Mutational analysis of a minibinder against the pEK499-p136 HEPN domain-containing protein

The target was the pEK499-p136 HEPN domain-containing protein from Alphaproteobacteria.

Target sequence: MAQTGEATKWIENQEFFNQLSMSEKQEAGSFSFIWGVFELQVMTILQKAQPYPSMSLSVARDYAVSQHLPDCDLSEEKAYFRAHFFESDGAERSTWPGASFREHDRADEIKDVLLNSSVDHSKDAEILIRVVYRFRNNFFHGYKWAYRLQGQAKNFANSSSVLIKLMPQFS

Starting binder sequence: DSDFNKEALKALAKAFKGPVNAKKLKKLNKYIKKKGKGLSKAIQRLAEGMSIYIEFLEEAERS

Predicted starting complex, target first:
Amino acid sequence: MAQTGEATKWIENQEFFNQLSMSEKQEAGSFSFIWGVFELQVMTILQKAQPYPSMSLSVARDYAVSQHLPDCDLSEEKAYFRAHFFESDGAERSTWPGASFREHDRADEIKDVLLNSSVDHSKDAEILIRVVYRFRNNFFHGYKWAYRLQGQAKNFANSSSVLIKLMPQFS
Amino acid sequence: DSDFNKEALKALAKAFKGPVNAKKLKKLNKYIKKKGKGLSKAIQRLAEGMSIYIEFLEEAERS
């Protein structure tokens, strides 16, 4: 039986969760819900092109650049993540994942677009969904997930805003 | 089922036009869990995310 280890994990997560501010709890919960809505939206829209697509980074990227999805202005969210990851001169902050991105994430492409002040709605959407997808995968799995939520309210809020803007019926 | 997914998305969009609270979302999530049983991973993940959000809303309402 793994009861001792599981009970310790549960207690530690409850302790970390209780230490979160109201804003952190609200934004983390909102993001979890909005991600679920987004996944349903993506699967519903793309089912016309495939018999049963599974959610993946490539599927989410295809949705974000879909010709049927109207252009949306993500400049505020782009500016947020740009400032979150990079200094004003383009130097990487400790928040930038760097080598922690998987090969398929193409971190160099994400950095180049975030540092580019030119507006390209389709490219910006595609790049920001990669950031949001990795954020979702990194913060809601594993043993100490509640600890990783600390200080993340703005990341959740901006990630949620990206997802909402990519679902026009919710904007 | 694609038709159910579209109905769920429509119900969610409608729910967000007014104030959102734990009671309202609990009712919607119960409907989604019941009608979406055995459907896609997307429906399962939606129900899970909504359950988590409902817990956060309930905690905030108690504060």

All structures and all changes in binding described here were computed, not measured.

(1) The first variant carried Tyr53Ile in binder helix 3, where the tyrosine lay against target Gly29, Ser30 and Phe33. With Tyr53Ile, predicted binding weakened sharply, and the starting design remained the parent sequence. The variant could not be placed reliably on the target. A broad ring probably covered the shallow surface around target Gly29 better than a short, branched side chain could.

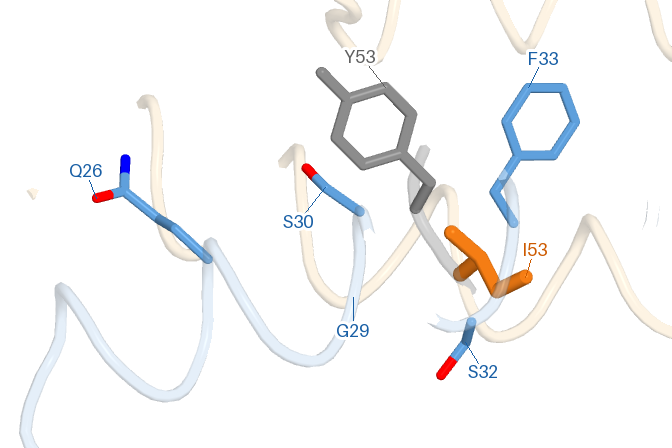
Tyr53Ile near target Gly29, Ser30 and Phe33, with the old side chain in gray, the new one in orange and target residues in blue. These views use one predicted model apiece and draw its polar contacts as dashes; the text follows the consensus of the predictions, so the two can differ.

(2) Leu46Arg replaced a helix 3 leucine that contacted target Phe33, Gly36 and Val37. After this mutation, the predicted affinity for the target was lower, and leucine was retained. No dependable binding mode emerged, plausibly because a charged group is costly to bury against a nonpolar patch.

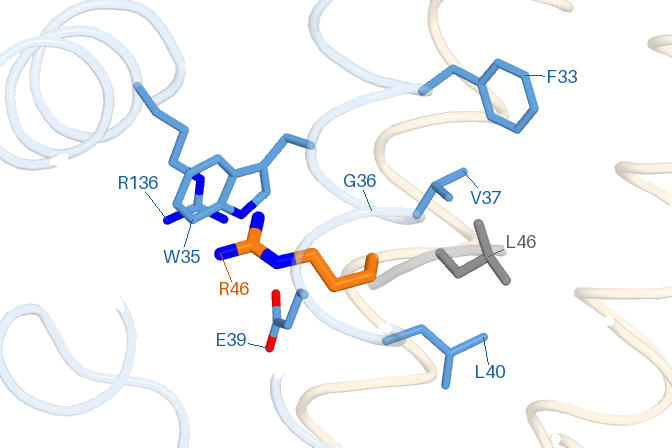
Leu46Arg superimposed on the parent complex, with target Phe33, Gly36, Val37 and Leu40.

(3) Lys41Ala + Ala60Val altered both ends of helix 3. Binder Lys41 had no persistent target contact, while Ala60 touched target Met22. The variant's computed affinity decreased, and neither mutation was kept. Its position on the target was uncertain, and the contacts did not reveal which mutation was responsible.

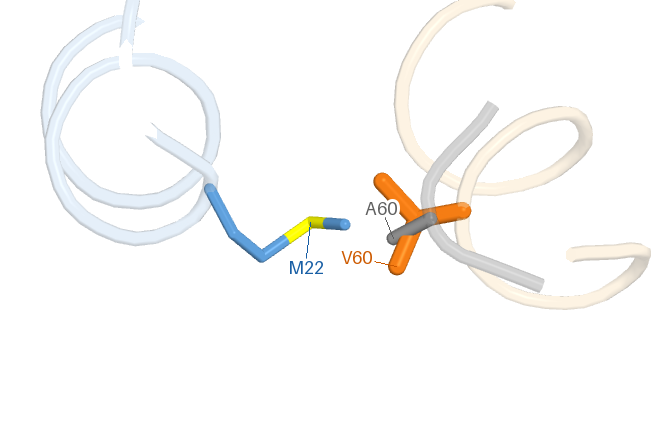
Ala60Val superimposed on the parent complex, beside target Met22.

(4) Leu25Met + Ile52Phe changed a helix 2 leucine with no consistent target contact and a helix 3 isoleucine that only grazed target Ser32. With this pair, predicted binding improved, and the variant became the parent sequence. Binder Met25 reached target Phe33, and binder Phe52 rested against target Phe17, Gly29 and Ser32. Both probably added nonpolar packing, so the gain could not be assigned to either alone.

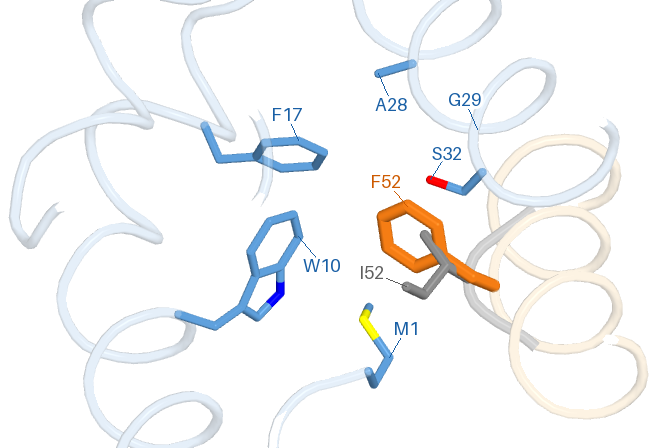
Ile52Phe with target Phe17, Ala28, Gly29 and Ser32.

(5) Phe56Tyr added a hydroxyl to a helix 3 ring that lay against target Lys25. After Phe56Tyr, the modelled affinity was much lower, and the parent sequence was unchanged. No well-defined complex was obtained. The hydroxyl may have been hard to accommodate as this particular parent sat on the target, although no contact established that.

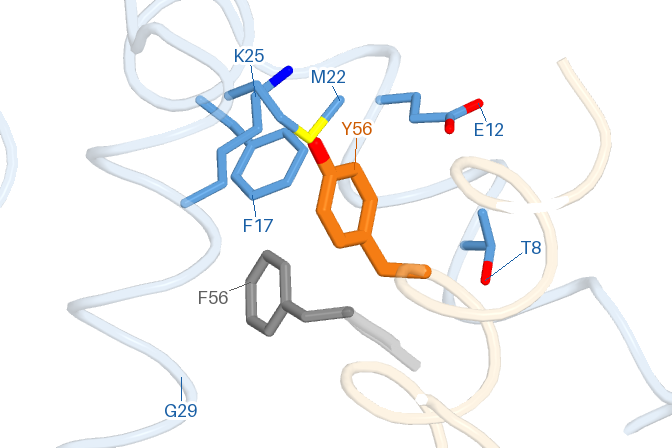
Phe56Tyr with target Phe17, Met22 and Lys25.

(6) Glu55Ala removed a helix 3 carboxylate that had no lasting contact with the target. The Glu55Ala variant's predicted affinity increased greatly, and the mutation was carried forward. The binder shifted, bringing Ala55 against target Ile11 and Phe17. The backbone of binder Ser51 gained a hydrogen bond to target Thr8, and binder Phe52 exchanged its contact with target Ser32 for contacts with Phe16 and Phe139. The long, charged glutamate had probably held the helix away from a hydrophobic surface that alanine could approach closely.

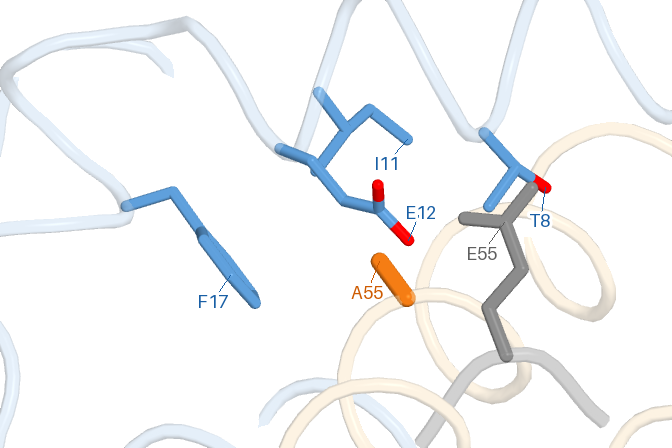
Glu55Ala with target Thr8, Ile11, Glu12 and Phe17.

(7) Glu48Arg + Gly49Asp changed adjacent helix 3 residues. Binder Glu48 had no regular partner on the target, and Gly49 lightly brushed target Gly29, Ser32 and Phe33. With these mutations, predicted binding weakened markedly, and both were discarded. The variant had no reliable placement. Aspartate may have lacked room where glycine allowed a close approach, but an effect of the charge reversal at position 48 could not be excluded.

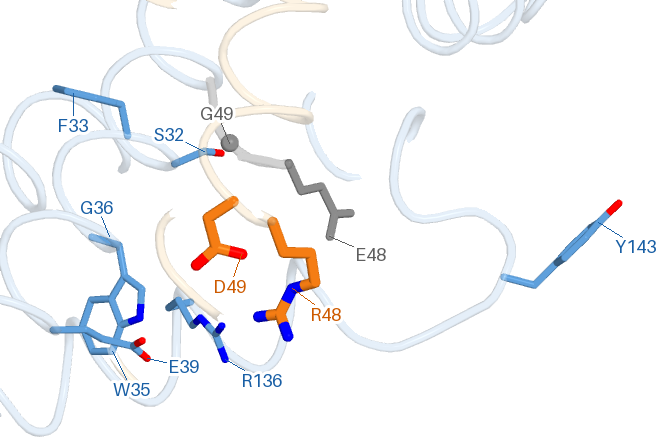
Glu48Arg + Gly49Asp with target Ser32, Phe33, Glu39 and Arg136.

(8) Phe52Pro replaced the helix 3 ring that now contacted target Phe16, Phe17, Ala28, Gly29, Phe139 and Tyr143. After Phe52Pro, the computed affinity was far lower, and phenylalanine stayed. The binding geometry was unresolved. Proline probably both emptied this largely aromatic site and disturbed the helix, since it lacks the backbone amide hydrogen used in helical hydrogen bonds.

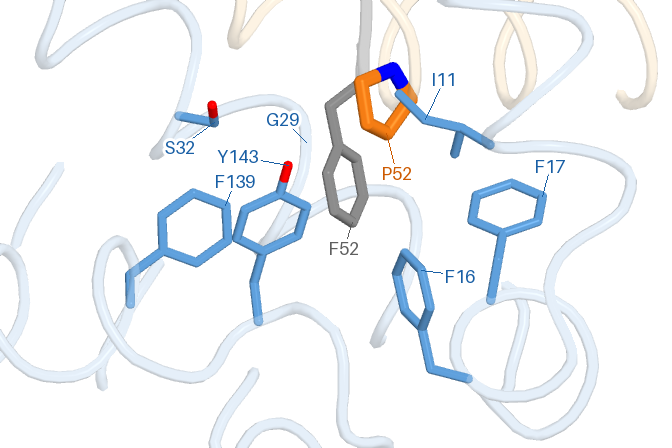
Phe52Pro superimposed on the parent complex, with target Phe16, Phe17, Phe139 and Tyr143.

(9) Ser51Glu changed a helix 3 serine that touched target Ala7 and hydrogen-bonded through its backbone to target Thr8. The variant's predicted affinity was essentially maintained, and the parent sequence kept serine. Binder Glu51 still touched target Ala7 and bonded to both the backbone and side chain of Thr8, while the backbone of binder Gly49 bonded to target Ser32. The new bonds may only have repaid the cost of removing water from the carboxylate.

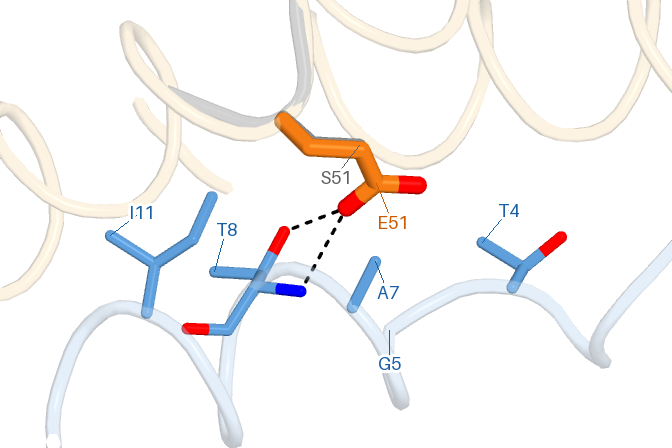
Ser51Glu with target Thr4, Ala7 and Thr8.

(10) Leu9Trp enlarged a helix 1 residue seated among target Leu40, Gln41, Thr44 and Phe170. With Leu9Trp, modelled binding weakened severely, and the mutation was dropped. No trustworthy complex was available for inspection, but the rigid indole was probably too bulky for a site that leucine already filled.

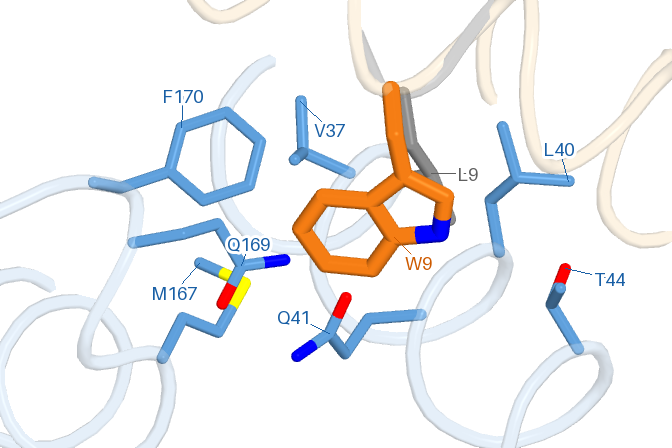
Leu9Trp superimposed on the parent complex, with target Leu40, Gln41, Thr44 and Phe170.

(11) Ser51Ile replaced the helix 3 serine next to target Ala7 and Thr8. After Ser51Ile, the predicted affinity was much lower, and serine was again retained. The variant's orientation was uncertain. Because the longer glutamate had been tolerated, length alone was an unlikely cause; branching close to the backbone or the loss of polarity fitted both results better.

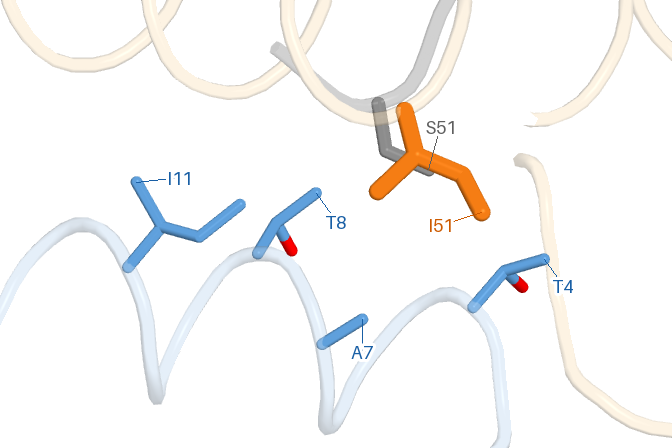
Ser51Ile with target Ala7, Thr8 and Ile11.

(12) Asn5Gln + Gln44Asn lengthened a helix 1 amide that contacted target Leu40 and Thr44, and shortened a helix 3 amide with no stable target contact. The variant's computed affinity decreased, and the pair was not adopted. Binder Gln5 kept the earlier packing and hydrogen-bonded to target Thr44, while Asn44 still had no partner. Binder Phe52 gained contacts with target Ile11 and Ser32, and binder Lys6 lost contact with target Thr44. These mixed changes did not explain the decline.

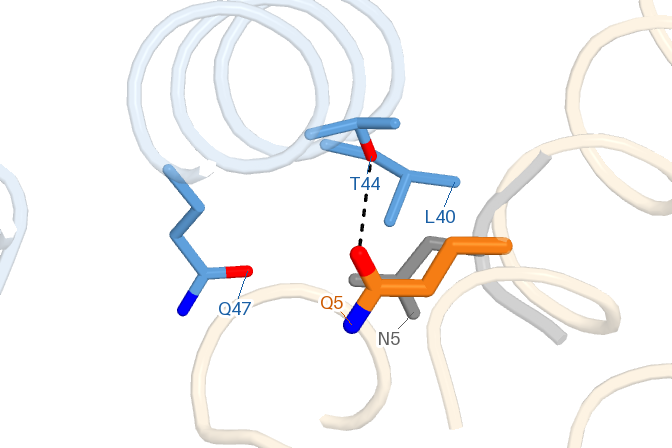
Asn5Gln with target Leu40, Thr44 and Gln47.

(13) Asn29Arg replaced a helix 2 asparagine that touched target Thr4. With Asn29Arg, predicted binding improved, and this variant became the parent sequence. Binder Arg29 hydrogen-bonded to target Thr8. Elsewhere, binder Asn5 gained a hydrogen bond to target Thr44, binder Phe16 reached target Ile34 and Ile164, and binder Phe52 lost contact with target Phe16. The length of arginine probably brought a donor within reach of the threonine hydroxyl, although the adjustments along helix 1 may also have contributed.

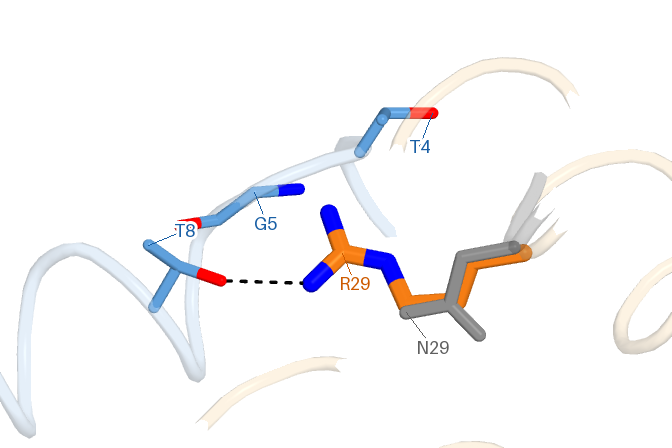
Asn29Arg with target Thr4, Gly5 and Thr8.

(14) Phe56Tyr was introduced into the current parent sequence, in which the helix 3 ring contacted target Met22, Lys25 and Gln26. After this mutation, the predicted affinity was about the same, and phenylalanine was kept. Binder Tyr56 had the same partners, and binder Phe52 regained contact with target Phe16. The contrast with variant 5 suggested that the intervening shift of the binder had made room for the hydroxyl without giving it a useful role.

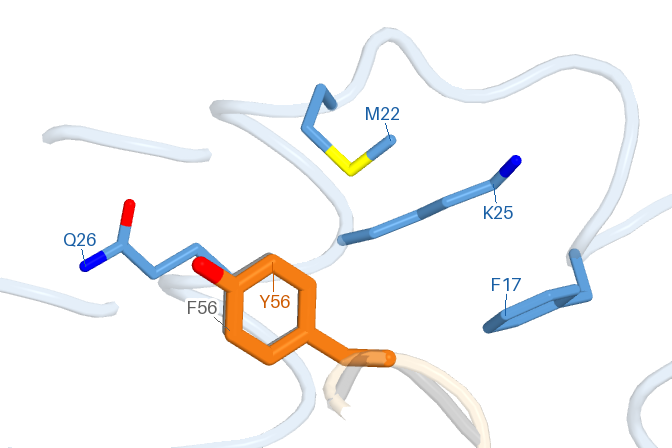
Phe56Tyr with target Met22, Lys25 and Gln26.

(15) Arg29Tyr + Phe52Met changed the helix 2 arginine bonded to target Thr8 and the helix 3 ring surrounded by target Ile11, Phe17, Ala28, Gly29, Phe139, Tyr143 and Leu149. The variant's modelled affinity decreased steeply, and neither mutation was retained. Binder Tyr29 touched target Thr4 without bonding to Thr8, and Met52 reached only target Gly29 and Ser32. Binder Leu12 also lost target Val37, and binder Phe16 lost target Ile34 and Ile164. Vacating the aromatic site was a plausible cause, but the two mutations were not separated.

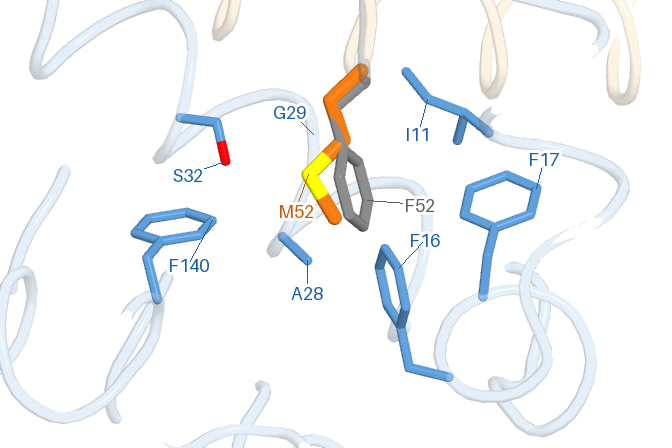
Phe52Met with target Ile11, Phe17, Gly29 and Ser32.

(16) Ala55Gly removed the helix 3 methyl group that lay against target Ile11 and Phe17. With Ala55Gly, predicted binding weakened greatly, and alanine remained. No convincing bound arrangement was found. Smallness alone thus appeared insufficient here: glycine probably gave up nonpolar contact and also made the helix less stable.

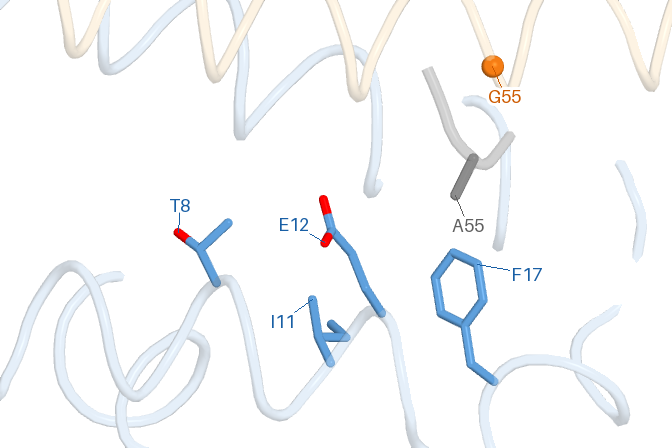
Ala55Gly with target Ile11 and Phe17.

(17) Phe52Tyr + Glu58Asp made two conservative changes in helix 3. Binder Phe52 occupied the site lined by target residues including Ile11, Phe17, Phe139 and Tyr143, and Glu58 lay near the similarly charged target Glu12. After these mutations, the computed affinity was far lower, and both were rejected. The complex was poorly defined. Burying a hydroxyl in a hydrophobic site may have been costly, but aspartate also favors helices less than glutamate does, and either could have mattered.

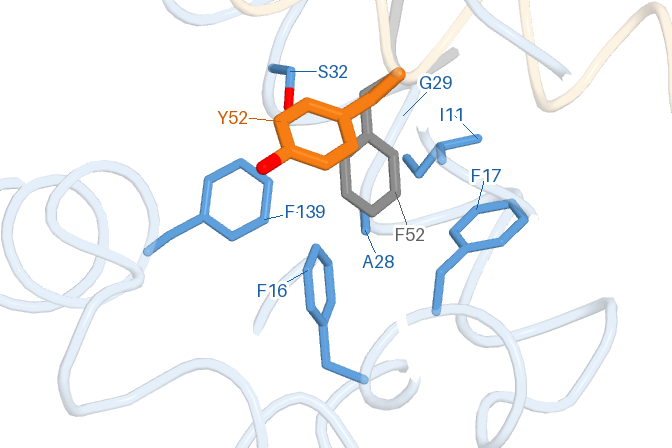
Phe52Tyr with target Ile11, Phe16, Phe17 and Phe139.

(18) Asn5Gln was made alone, at a helix 1 residue that now contacted target Leu40 and Thr44 and hydrogen-bonded to the latter. The variant's predicted affinity was roughly maintained, and asparagine stayed. Binder Gln5 preserved those interactions and added a hydrogen bond to target Gln47, while binder Ile43 lost contact with target Leu40, possibly offsetting it. The result pointed toward Gln44Asn as the liability in variant 12, though the parent sequences differed.

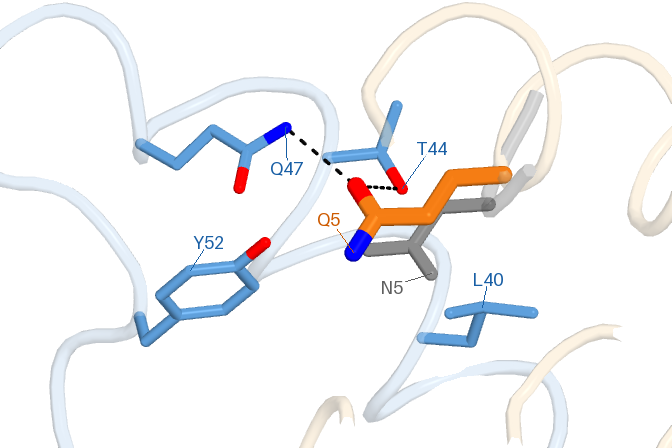
Asn5Gln beside target Leu40, Thr44, Gln47 and Tyr52.

(19) Ile54Leu moved the branch point of a helix 3 side chain that rested on target Thr8. With Ile54Leu, predicted binding weakened sharply, and isoleucine was retained. The variant could not be positioned with confidence. The modest target contact did not account for so large an effect; side-chain shape may also have mattered for packing within the binder.

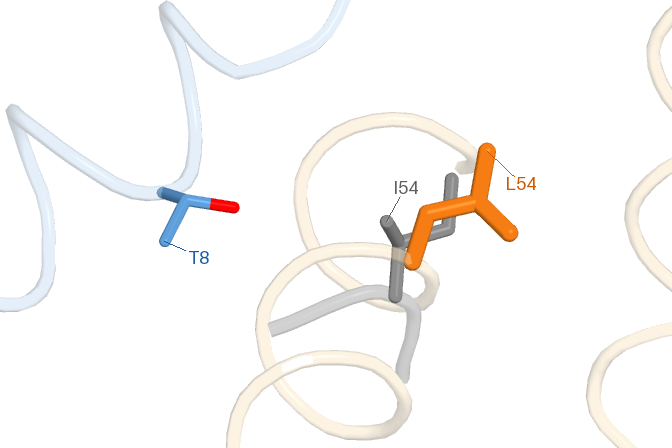
Ile54Leu beside target Thr8.

The best design carried Leu25Met + Asn29Arg + Ile52Phe + Glu55Ala. It was predicted to bind far better than the starting design, and its interface was modelled with confidence.

Final binder sequence: DSDFNKEALKALAKAFKGPVNAKKMKKLRKYIKKKGKGLSKAIQRLAEGMSFYIAFLEEAERS

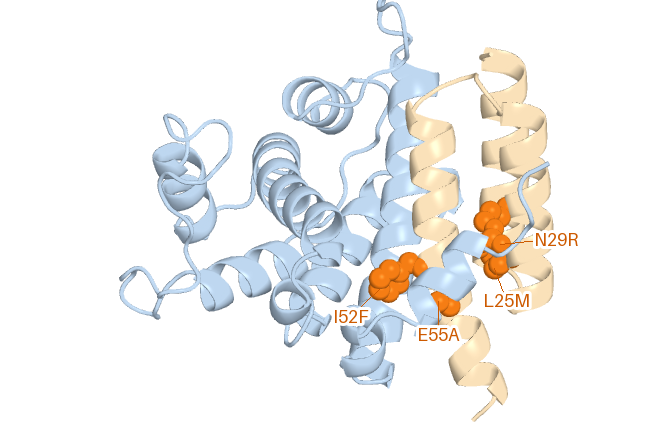
The final complex, with the target in pale blue, the binder in pale orange and the side chains that differ from the starting design as orange spheres.

Overall, the predictions favored a largely nonpolar interface centered on binder helix 3. They favored Phe52 in the site formed by target Ile11, Phe17, Phe139 and Tyr143, and Tyr53 across target Gly29, Ser30 and Phe33. Alanine at binder position 55, against target Ile11 and Phe17, gave the largest predicted gain and was strongly preferred to both glutamate and glycine. Leucine suited binder position 46, on target Phe33 and Val37, and position 9, between target Leu40 and Phe170. Near target Thr8, the preferred binder residues were a long hydrogen-bond donor (Arg29), serine or glutamate at 51, and isoleucine at 54. Binder Met25 added contact with target Phe33, but its contribution was never isolated. Phenylalanine was the safer ring at binder position 56, where tolerance of tyrosine depended on the parent sequence.

In the binder, the predictions disfavored arginine at 46, the bulk of tryptophan at 9, isoleucine at 51 or 53, proline at 52 and leucine at 54. Aspartate at 49 and methionine or tyrosine at 52 also fared poorly, but only paired mutations tested them. Extra hydrogen bonds from positions 5 and 51 brought no predicted gain.